Engineer: The target is ErmA, an rRNA adenine N-6-methyltransferase from Bacillota: MQFKFPKNQSYKIFGNIPYNISTDIIRKIVFDSIADEIYLIVEYGFAKRLLNTKRSLALFLMAEVDISILSMVPREYFHPKPKVNSSLIRLNRKKSRISHKDKQKYNYFVMKWVNKEYKKIFTKNQFNNSLKHAGIDDLNNISFEQFLSLFNSYKLFNK

The starting minibinder is: MKLLTVRDKADPDGDPWRLLYFPPDPDDPGRVLGIAPADPDDLDDPEELFAFFQAFAAGAVEELRRSGADEFDFDYEFRGETRSAHAVVVEA

A model of the two together, with the target as the first chain:
Amino acid sequence: MQFKFPKNQSYKIFGNIPYNISTDIIRKIVFDSIADEIYLIVEYGFAKRLLNTKRSLALFLMAEVDISILSMVPREYFHPKPKVNSSLIRLNRKKSRISHKDKQKYNYFVMKWVNKEYKKIFTKNQFNNSLKHAGIDDLNNISFEQFLSLFNSYKLFNK
Amino acid sequence: MKLLTVRDKADPDGDPWRLLYFPPDPDDPGRVLGIAPADPDDLDDPEELFAFFQAFAAGAVEELRRSGADEFDFDYEFRGETRSAHAVVVEA
């Protein structure tokens, strides 16, 4: 996408975007624009993946925006009718939860964690202590705040 | 992909919307991404603001597809009222 977003003042973005390029469009909106509120129609399954902390995209986006599903949009409302239902989602920009100096560390940590390469980021003792400190009981059900606790432990152990 | 600037005729001195139109292909209907003017504060509810965007963008796209013109007027319906706007294709 060659379009350049405005840089001088905040704005809102609205879209019913092509589903096959939803990831690319959302990444450009969140990381290449200064929009403060973003409203998109996306596939329902894609919307669910944006809220799923087992997905790297979700963990990268959640550091920058708050994501909510506002409503289900039945597939019957579209022409041509898609095979699946859609969702209206809202992304609200916030101060990044990851400092500029930590962006590369965060990228590395996210990718190792989602690929379950825990031994590359923690020793056994560090792993157990980080889970306990974050209050994590189930690795398949981690909140973004618990994930940030894990990242903060990682940073502490790797000064 | 086409970039349009669109102004409601009720606000001819206001900043325009910027619309990115993604033409349809066999597996995906034509879609629109809109950049609202700074501080569009006339609507209280995010879902109403999105409904406005849908009507506004649909009107622009329908006339663009019908006429193939690089500059055109179009009407759209919102809250039971017919409104008029002016569109210019900036990047073909």

Where do they meet?

Analyst: The binder's third strand pairs with target K12, F14 and N16, while its first helix lies against a sheet surface that includes target F14, Y39, I41 and L88. All structures here, and all gains, losses and ties, are computed rather than measured. Each step modifies the best design so far, called the reference.

Engineer: Relative to the starting design, is the L49Q, A57S variant a tighter or a looser binder?

Analyst: Tighter, by prediction, so it becomes the reference. Binder Q49, in the first helix, keeps leucine's contact with target F14 and adds a hydrogen bond to target K12. Binder position 57 has no steady contact before or after. The new amide is a plausible cause, though neither substitution is tested alone.

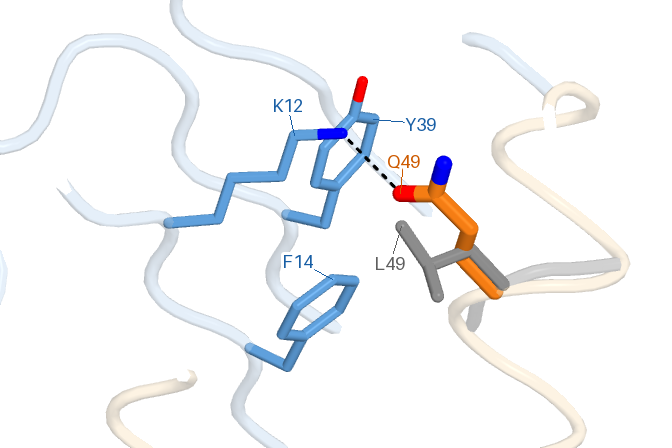
L49Q beside target K12, F14 and Y39, with the old side chain gray, the new one orange and target residues blue. Dashes in these pictures mark polar contacts in a single prediction; the text goes by what most predictions agree on, which may be fewer bonds.

Engineer: Does the M1D, I35T, F53I variant bind more tightly than the reference?

Analyst: No, it is predicted to bind far less tightly. On the pairing strand, binder I35 nestles among target F3, F5, P6 and Y11; threonine keeps only F3 and Y11. Binder position 53 trades target G15 for I41, and position 1 loses only marginal contacts. Poorer filling of the hydrophobic cluster may explain the drop.

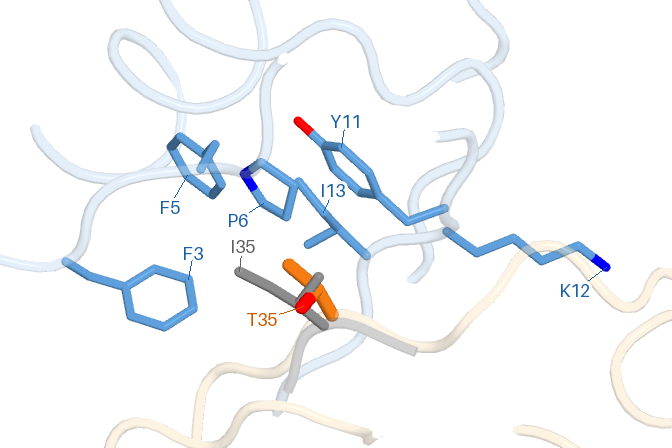
I35T among target F3, F5, P6 and Y11.

Engineer: Is the L20E, P46L, F53L variant worth pursuing?

Analyst: Not for binding, which is predicted to be about unchanged, so the reference stays. Binder E20 keeps target F3 and adds M1 and Q2, while binder L46 adds target L88. However, binder L53 loses target G15, and binder Q49 loses its hydrogen bond. The gains and losses may cancel.

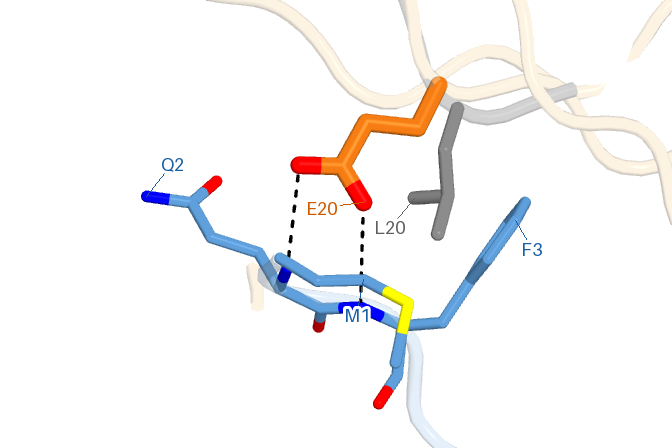
L20E near target M1, Q2 and F3.

Engineer: Would R31Y with A38L be expected to raise or lower binding?

Analyst: Raise it, most likely, and both carry forward. Binder R31 hydrogen-bonds to target N16 and Y19, whereas tyrosine rests on target P18, I21 and I25. In a binder loop, L38 reaches target S10 and Y11 and makes a backbone hydrogen bond to K12, where alanine has no steady contact. Either substitution could help by burying nonpolar surface.

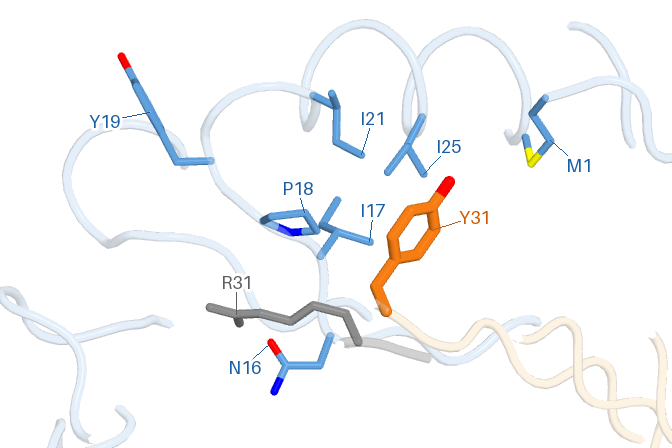
R31Y with target N16, P18, Y19, I21 and I25.

Engineer: Against this new reference, does G34T with L38P make a tighter or a looser binder?

Analyst: Far looser, as modelled. Binder P38 loses target Y11 and the bond to K12, and only grazes S10. Binder T34 retains its backbone pairing with target F14. Proline may constrain the loop badly, or threonine may fit poorly in glycine's place; this step cannot separate them.

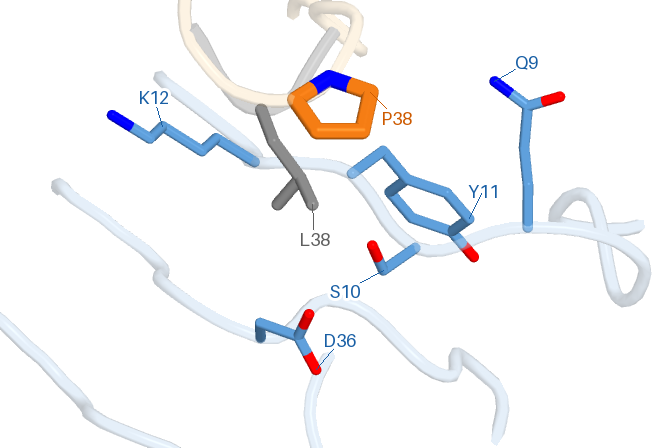
L38P alongside target S10, Y11 and K12.

Engineer: Does the D27A, A36D, E47R variant bind more tightly?

Analyst: No, less tightly, according to the prediction. Binder D36 keeps the strand pairing with target K12 but loses alanine's contact with F14, whose ring is probably a poor neighbour for a carboxylate. Binder R47 exchanges a hydrogen bond to target S71 for contact with L88. Binder position 27 stays peripheral, while L38 loses its hold on target S10 and Y11.

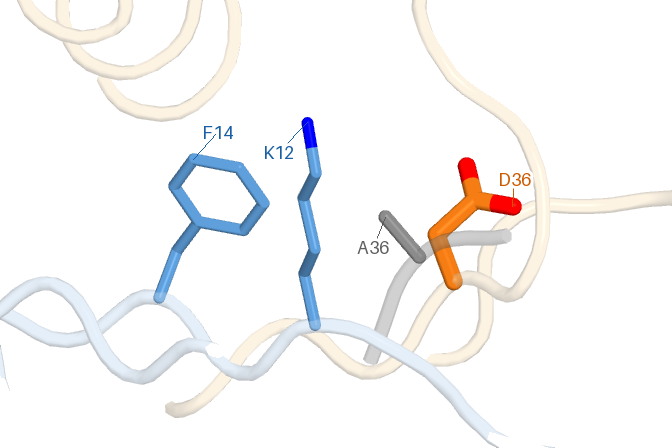
A36D next to target K12 and F14.

Engineer: Is L20F with I35D worth pursuing for binding?

Analyst: No, computed binding is far worse. Binder position 20 meets target F3 either way, but binder D35 loses target F3 and F5 and merely brushes Y11. Burying a charge among aromatic rings is costly, so I suspect the aspartate, consistent with the step containing I35T.

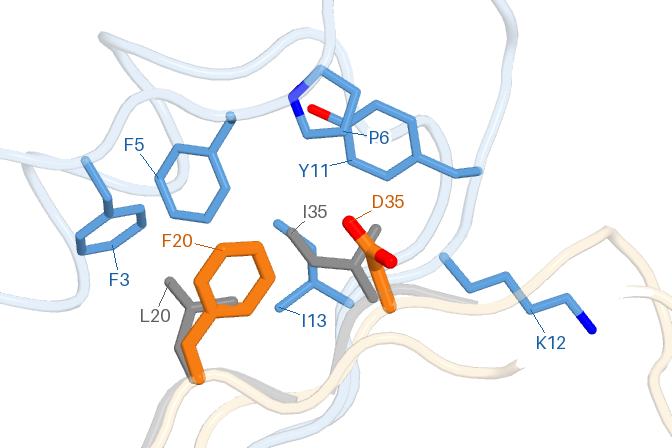
I35D and L20F with target F3, F5, P6 and Y11.

Engineer: Would D28Y with Y31L raise or lower binding?

Analyst: Neither; expected binding is about the same, and the reference stands. Binder loop position 28 swaps a hydrogen bond to target N20 for contacts with target M1 and I21. Binder L31 keeps target I25 and gains M1, but loses P18 and I21. The pair seems to redistribute nonpolar contact without net benefit.

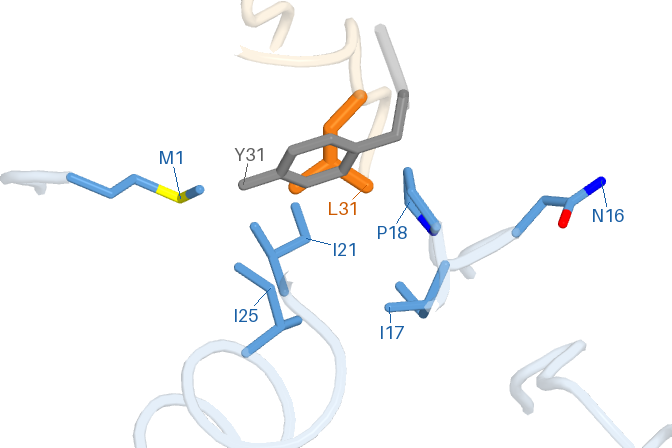
Y31L near target M1, P18, I21 and I25.

Engineer: Is the P40V, F53Y, V90T variant tighter or looser than the reference?

Analyst: Tighter in the prediction, making it the new reference. Binder V40 reaches target F14 from a loop where proline only skims target K12. Binder Y53 keeps the ring on target F14 and G15 and adds a hydrogen bond to the N16 backbone. Binder position 90 has no steady contact either way. Which substitution matters is unresolved here.

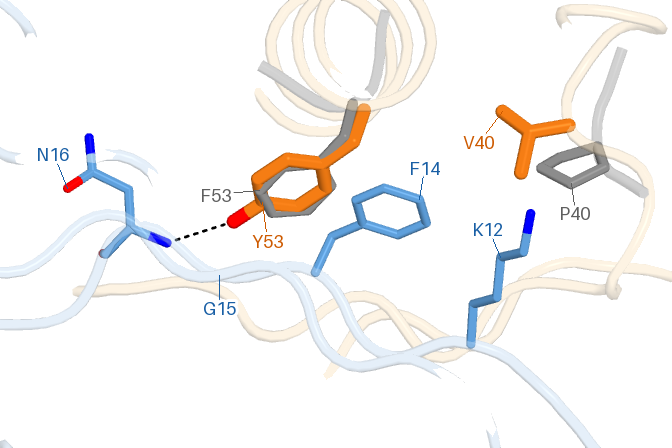
F53Y and P40V with target K12, F14, G15 and N16.

Engineer: Does the G34T, F50L, E62D variant bind more tightly than that?

Analyst: No, modelled binding is much weaker. From the helix, binder F50 spans target F14, G15, Y39, L40, I41 and L88; leucine reaches only I41 and L88. Binder T34 still pairs with the target, and D62 makes no steady contact. Losing the broad ring probably hurts, but G34T also appears in an earlier large drop.

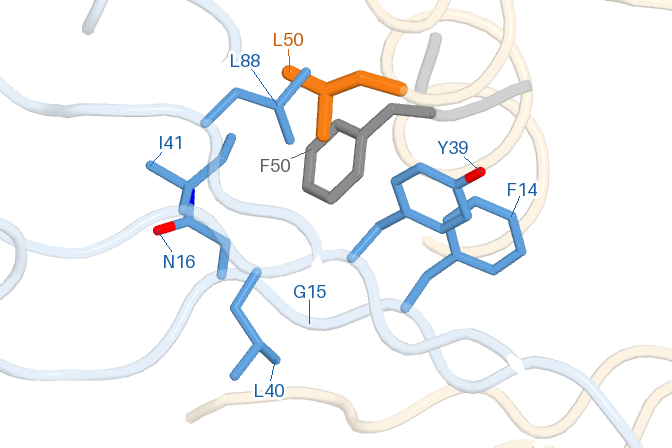
F50L among target F14, G15, Y39, I41 and L88.

Engineer: Is the L3F, D27E, F50A variant worth pursuing?

Analyst: No, it is predicted to bind worse. Binder A50 retains only target L88, presumably leaving a hollow. Binder position 3 still touches target F3, and binder E27 scarcely meets target N20. Alanine removes more than leucine does, yet this drop is smaller, which suggests that G34T contributes to the previous one.

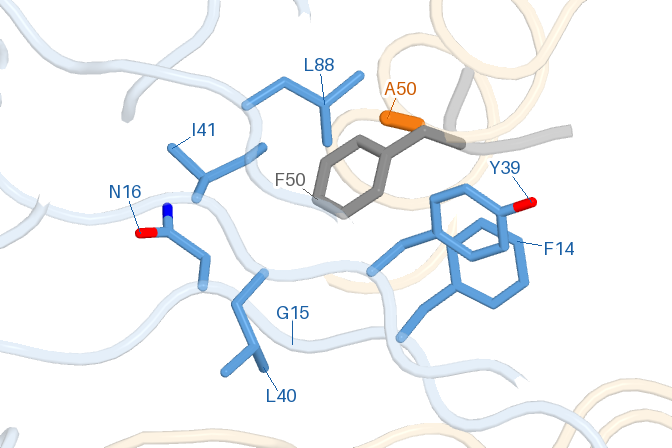
F50A facing target F14, Y39, I41 and L88.

Engineer: Would R18I, V32T and Y53F together raise or lower binding?

Analyst: Neither; they are expected to leave it about level, so the reference is kept. Binder positions 18 and 32 make only glancing contacts before and after. Binder F53 loses the hydrogen bond to target N16 but still covers F14 and G15, suggesting that the hydroxyl adds little.

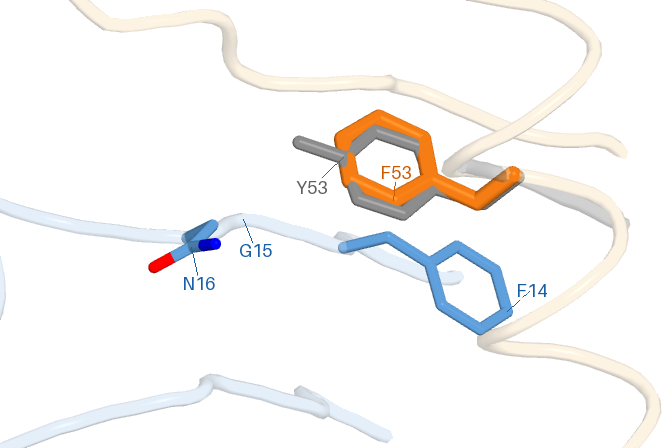
Y53F beside target F14, G15 and N16.

Engineer: Is the L20F, G34K variant a tighter or a looser binder?

Analyst: Much looser, by prediction. Binder F20 keeps target F3, and binder K34 preserves its backbone bond while also leaning on target F14. However, binder W17 loses target F14, and binder L3 loses target F3. Every variant replacing binder G34 fares far worse, so a side chain there may crowd the interface, although none isolates it.

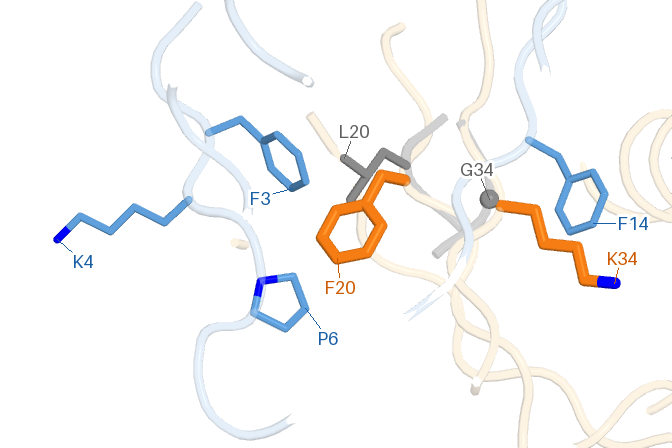
G34K and L20F with target F3, P6 and F14.

Engineer: Does the L38N, V40P variant bind more tightly than the reference?

Analyst: No, less tightly, as computed. Binder N38 gives up target S10, Y11 and the backbone bond to K12, whereas binder P40 still reaches target F14. The contacts point to losing leucine, whose nonpolar bulk may anchor this loop.

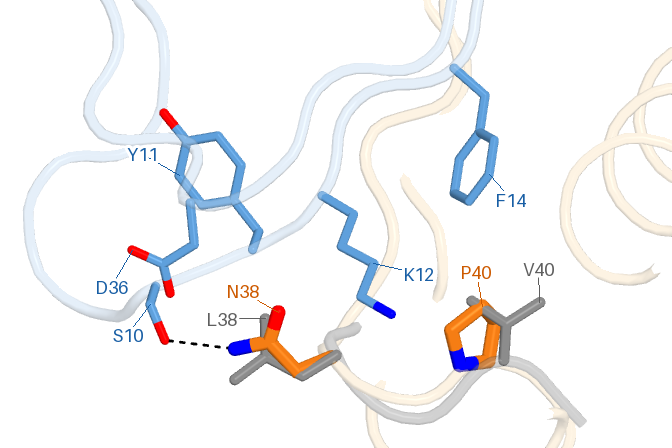
L38N and V40P near target S10, Y11, K12 and F14.

Engineer: Is the A36V, E47R, F50W variant worth pursuing for binding?

Analyst: No, its predicted binding is worse. Binder V36 adds contact with target K12, and binder position 47 moves its hydrogen bond from target S71 to the L70 backbone. Binder W50 gains target N16 but loses L40. Binder W17 and V40 both lose target F14, so the added bulk may displace neighbours.

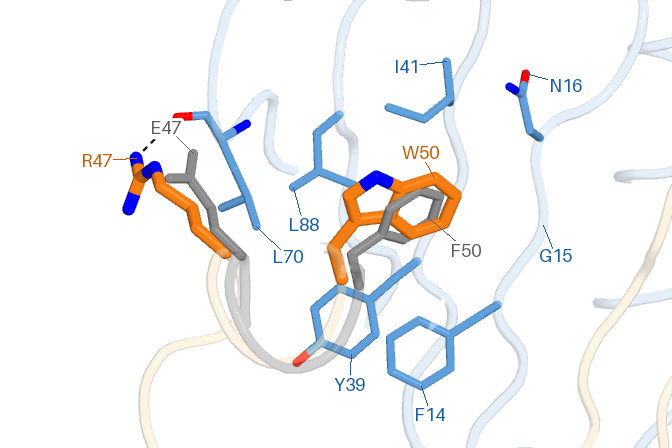
F50W and E47R with target F14, N16, Y39, L70 and L88.

Engineer: Would L38N, V40P and Y53F be expected to raise or lower binding?

Analyst: Lower it, most likely. Binder N38 has no steady contact, P40 still meets target F14, and binder F53 loses the bond to target N16. The outcome resembles that of L38N with V40P alone, again suggesting that the loop matters more than the hydroxyl.

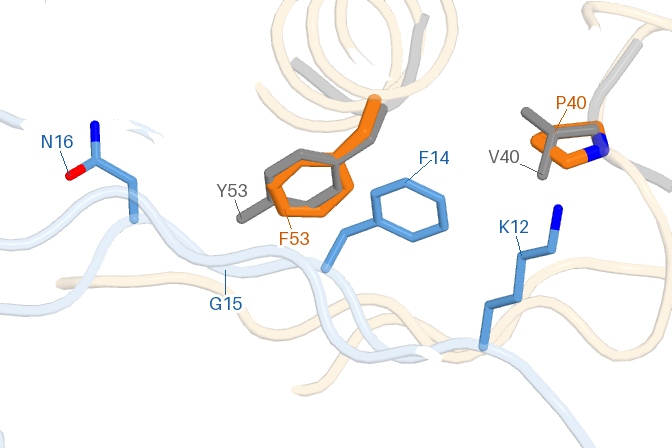
Y53F and V40P beside target K12, F14, G15 and N16.

Engineer: Which design comes out best overall?

Analyst: The one carrying R31Y, A38L, P40V, L49Q, F53Y, A57S and V90T. It has a confidently modelled interface and is predicted to bind far better than the start: MKLLTVRDKADPDGDPWRLLYFPPDPDDPGYVLGIAPLDVDDLDDPEEQFAFYQAFSAGAVEELRRSGADEFDFDYEFRGETRSAHAVVTEA

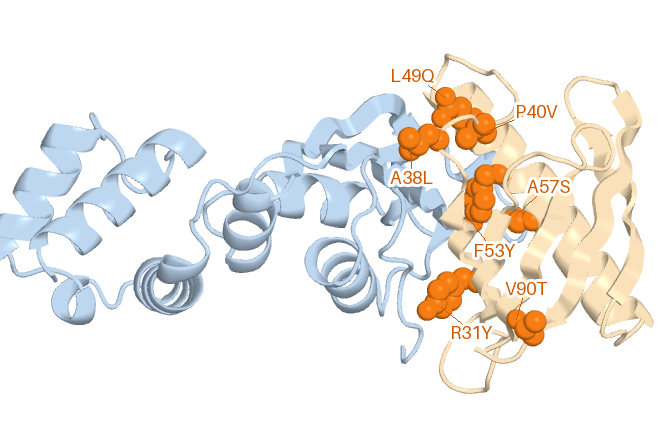
The whole final complex, with the target pale blue, the binder pale orange and side chains that differ from the start as orange spheres.

Engineer: What does this target want from a binder?

Analyst: The predictions favor a strand paired with target K12 and F14, surrounded by well-fitted nonpolar contacts. Because the substitutions come in groups, individual preferences are inferences. On that binder strand, they favor glycine at 34, a small alanine at 36, and a hydrophobic I35 against target F3, F5, P6 and Y11. Binder position 31 suits tyrosine near target I25, though leucine does about as well alongside D28Y.

In the binder's loop, they favor L38 on target S10 and Y11, and possibly V40 on target F14. In its helix, they favor F50 across the target sheet, Q49 bonding to target K12, and phenylalanine or tyrosine at 53.

They disfavor binders with a side chain at 34, polarity at 35, charge or extra bulk at 36, proline or asparagine at 38, or a smaller or larger replacement for F50.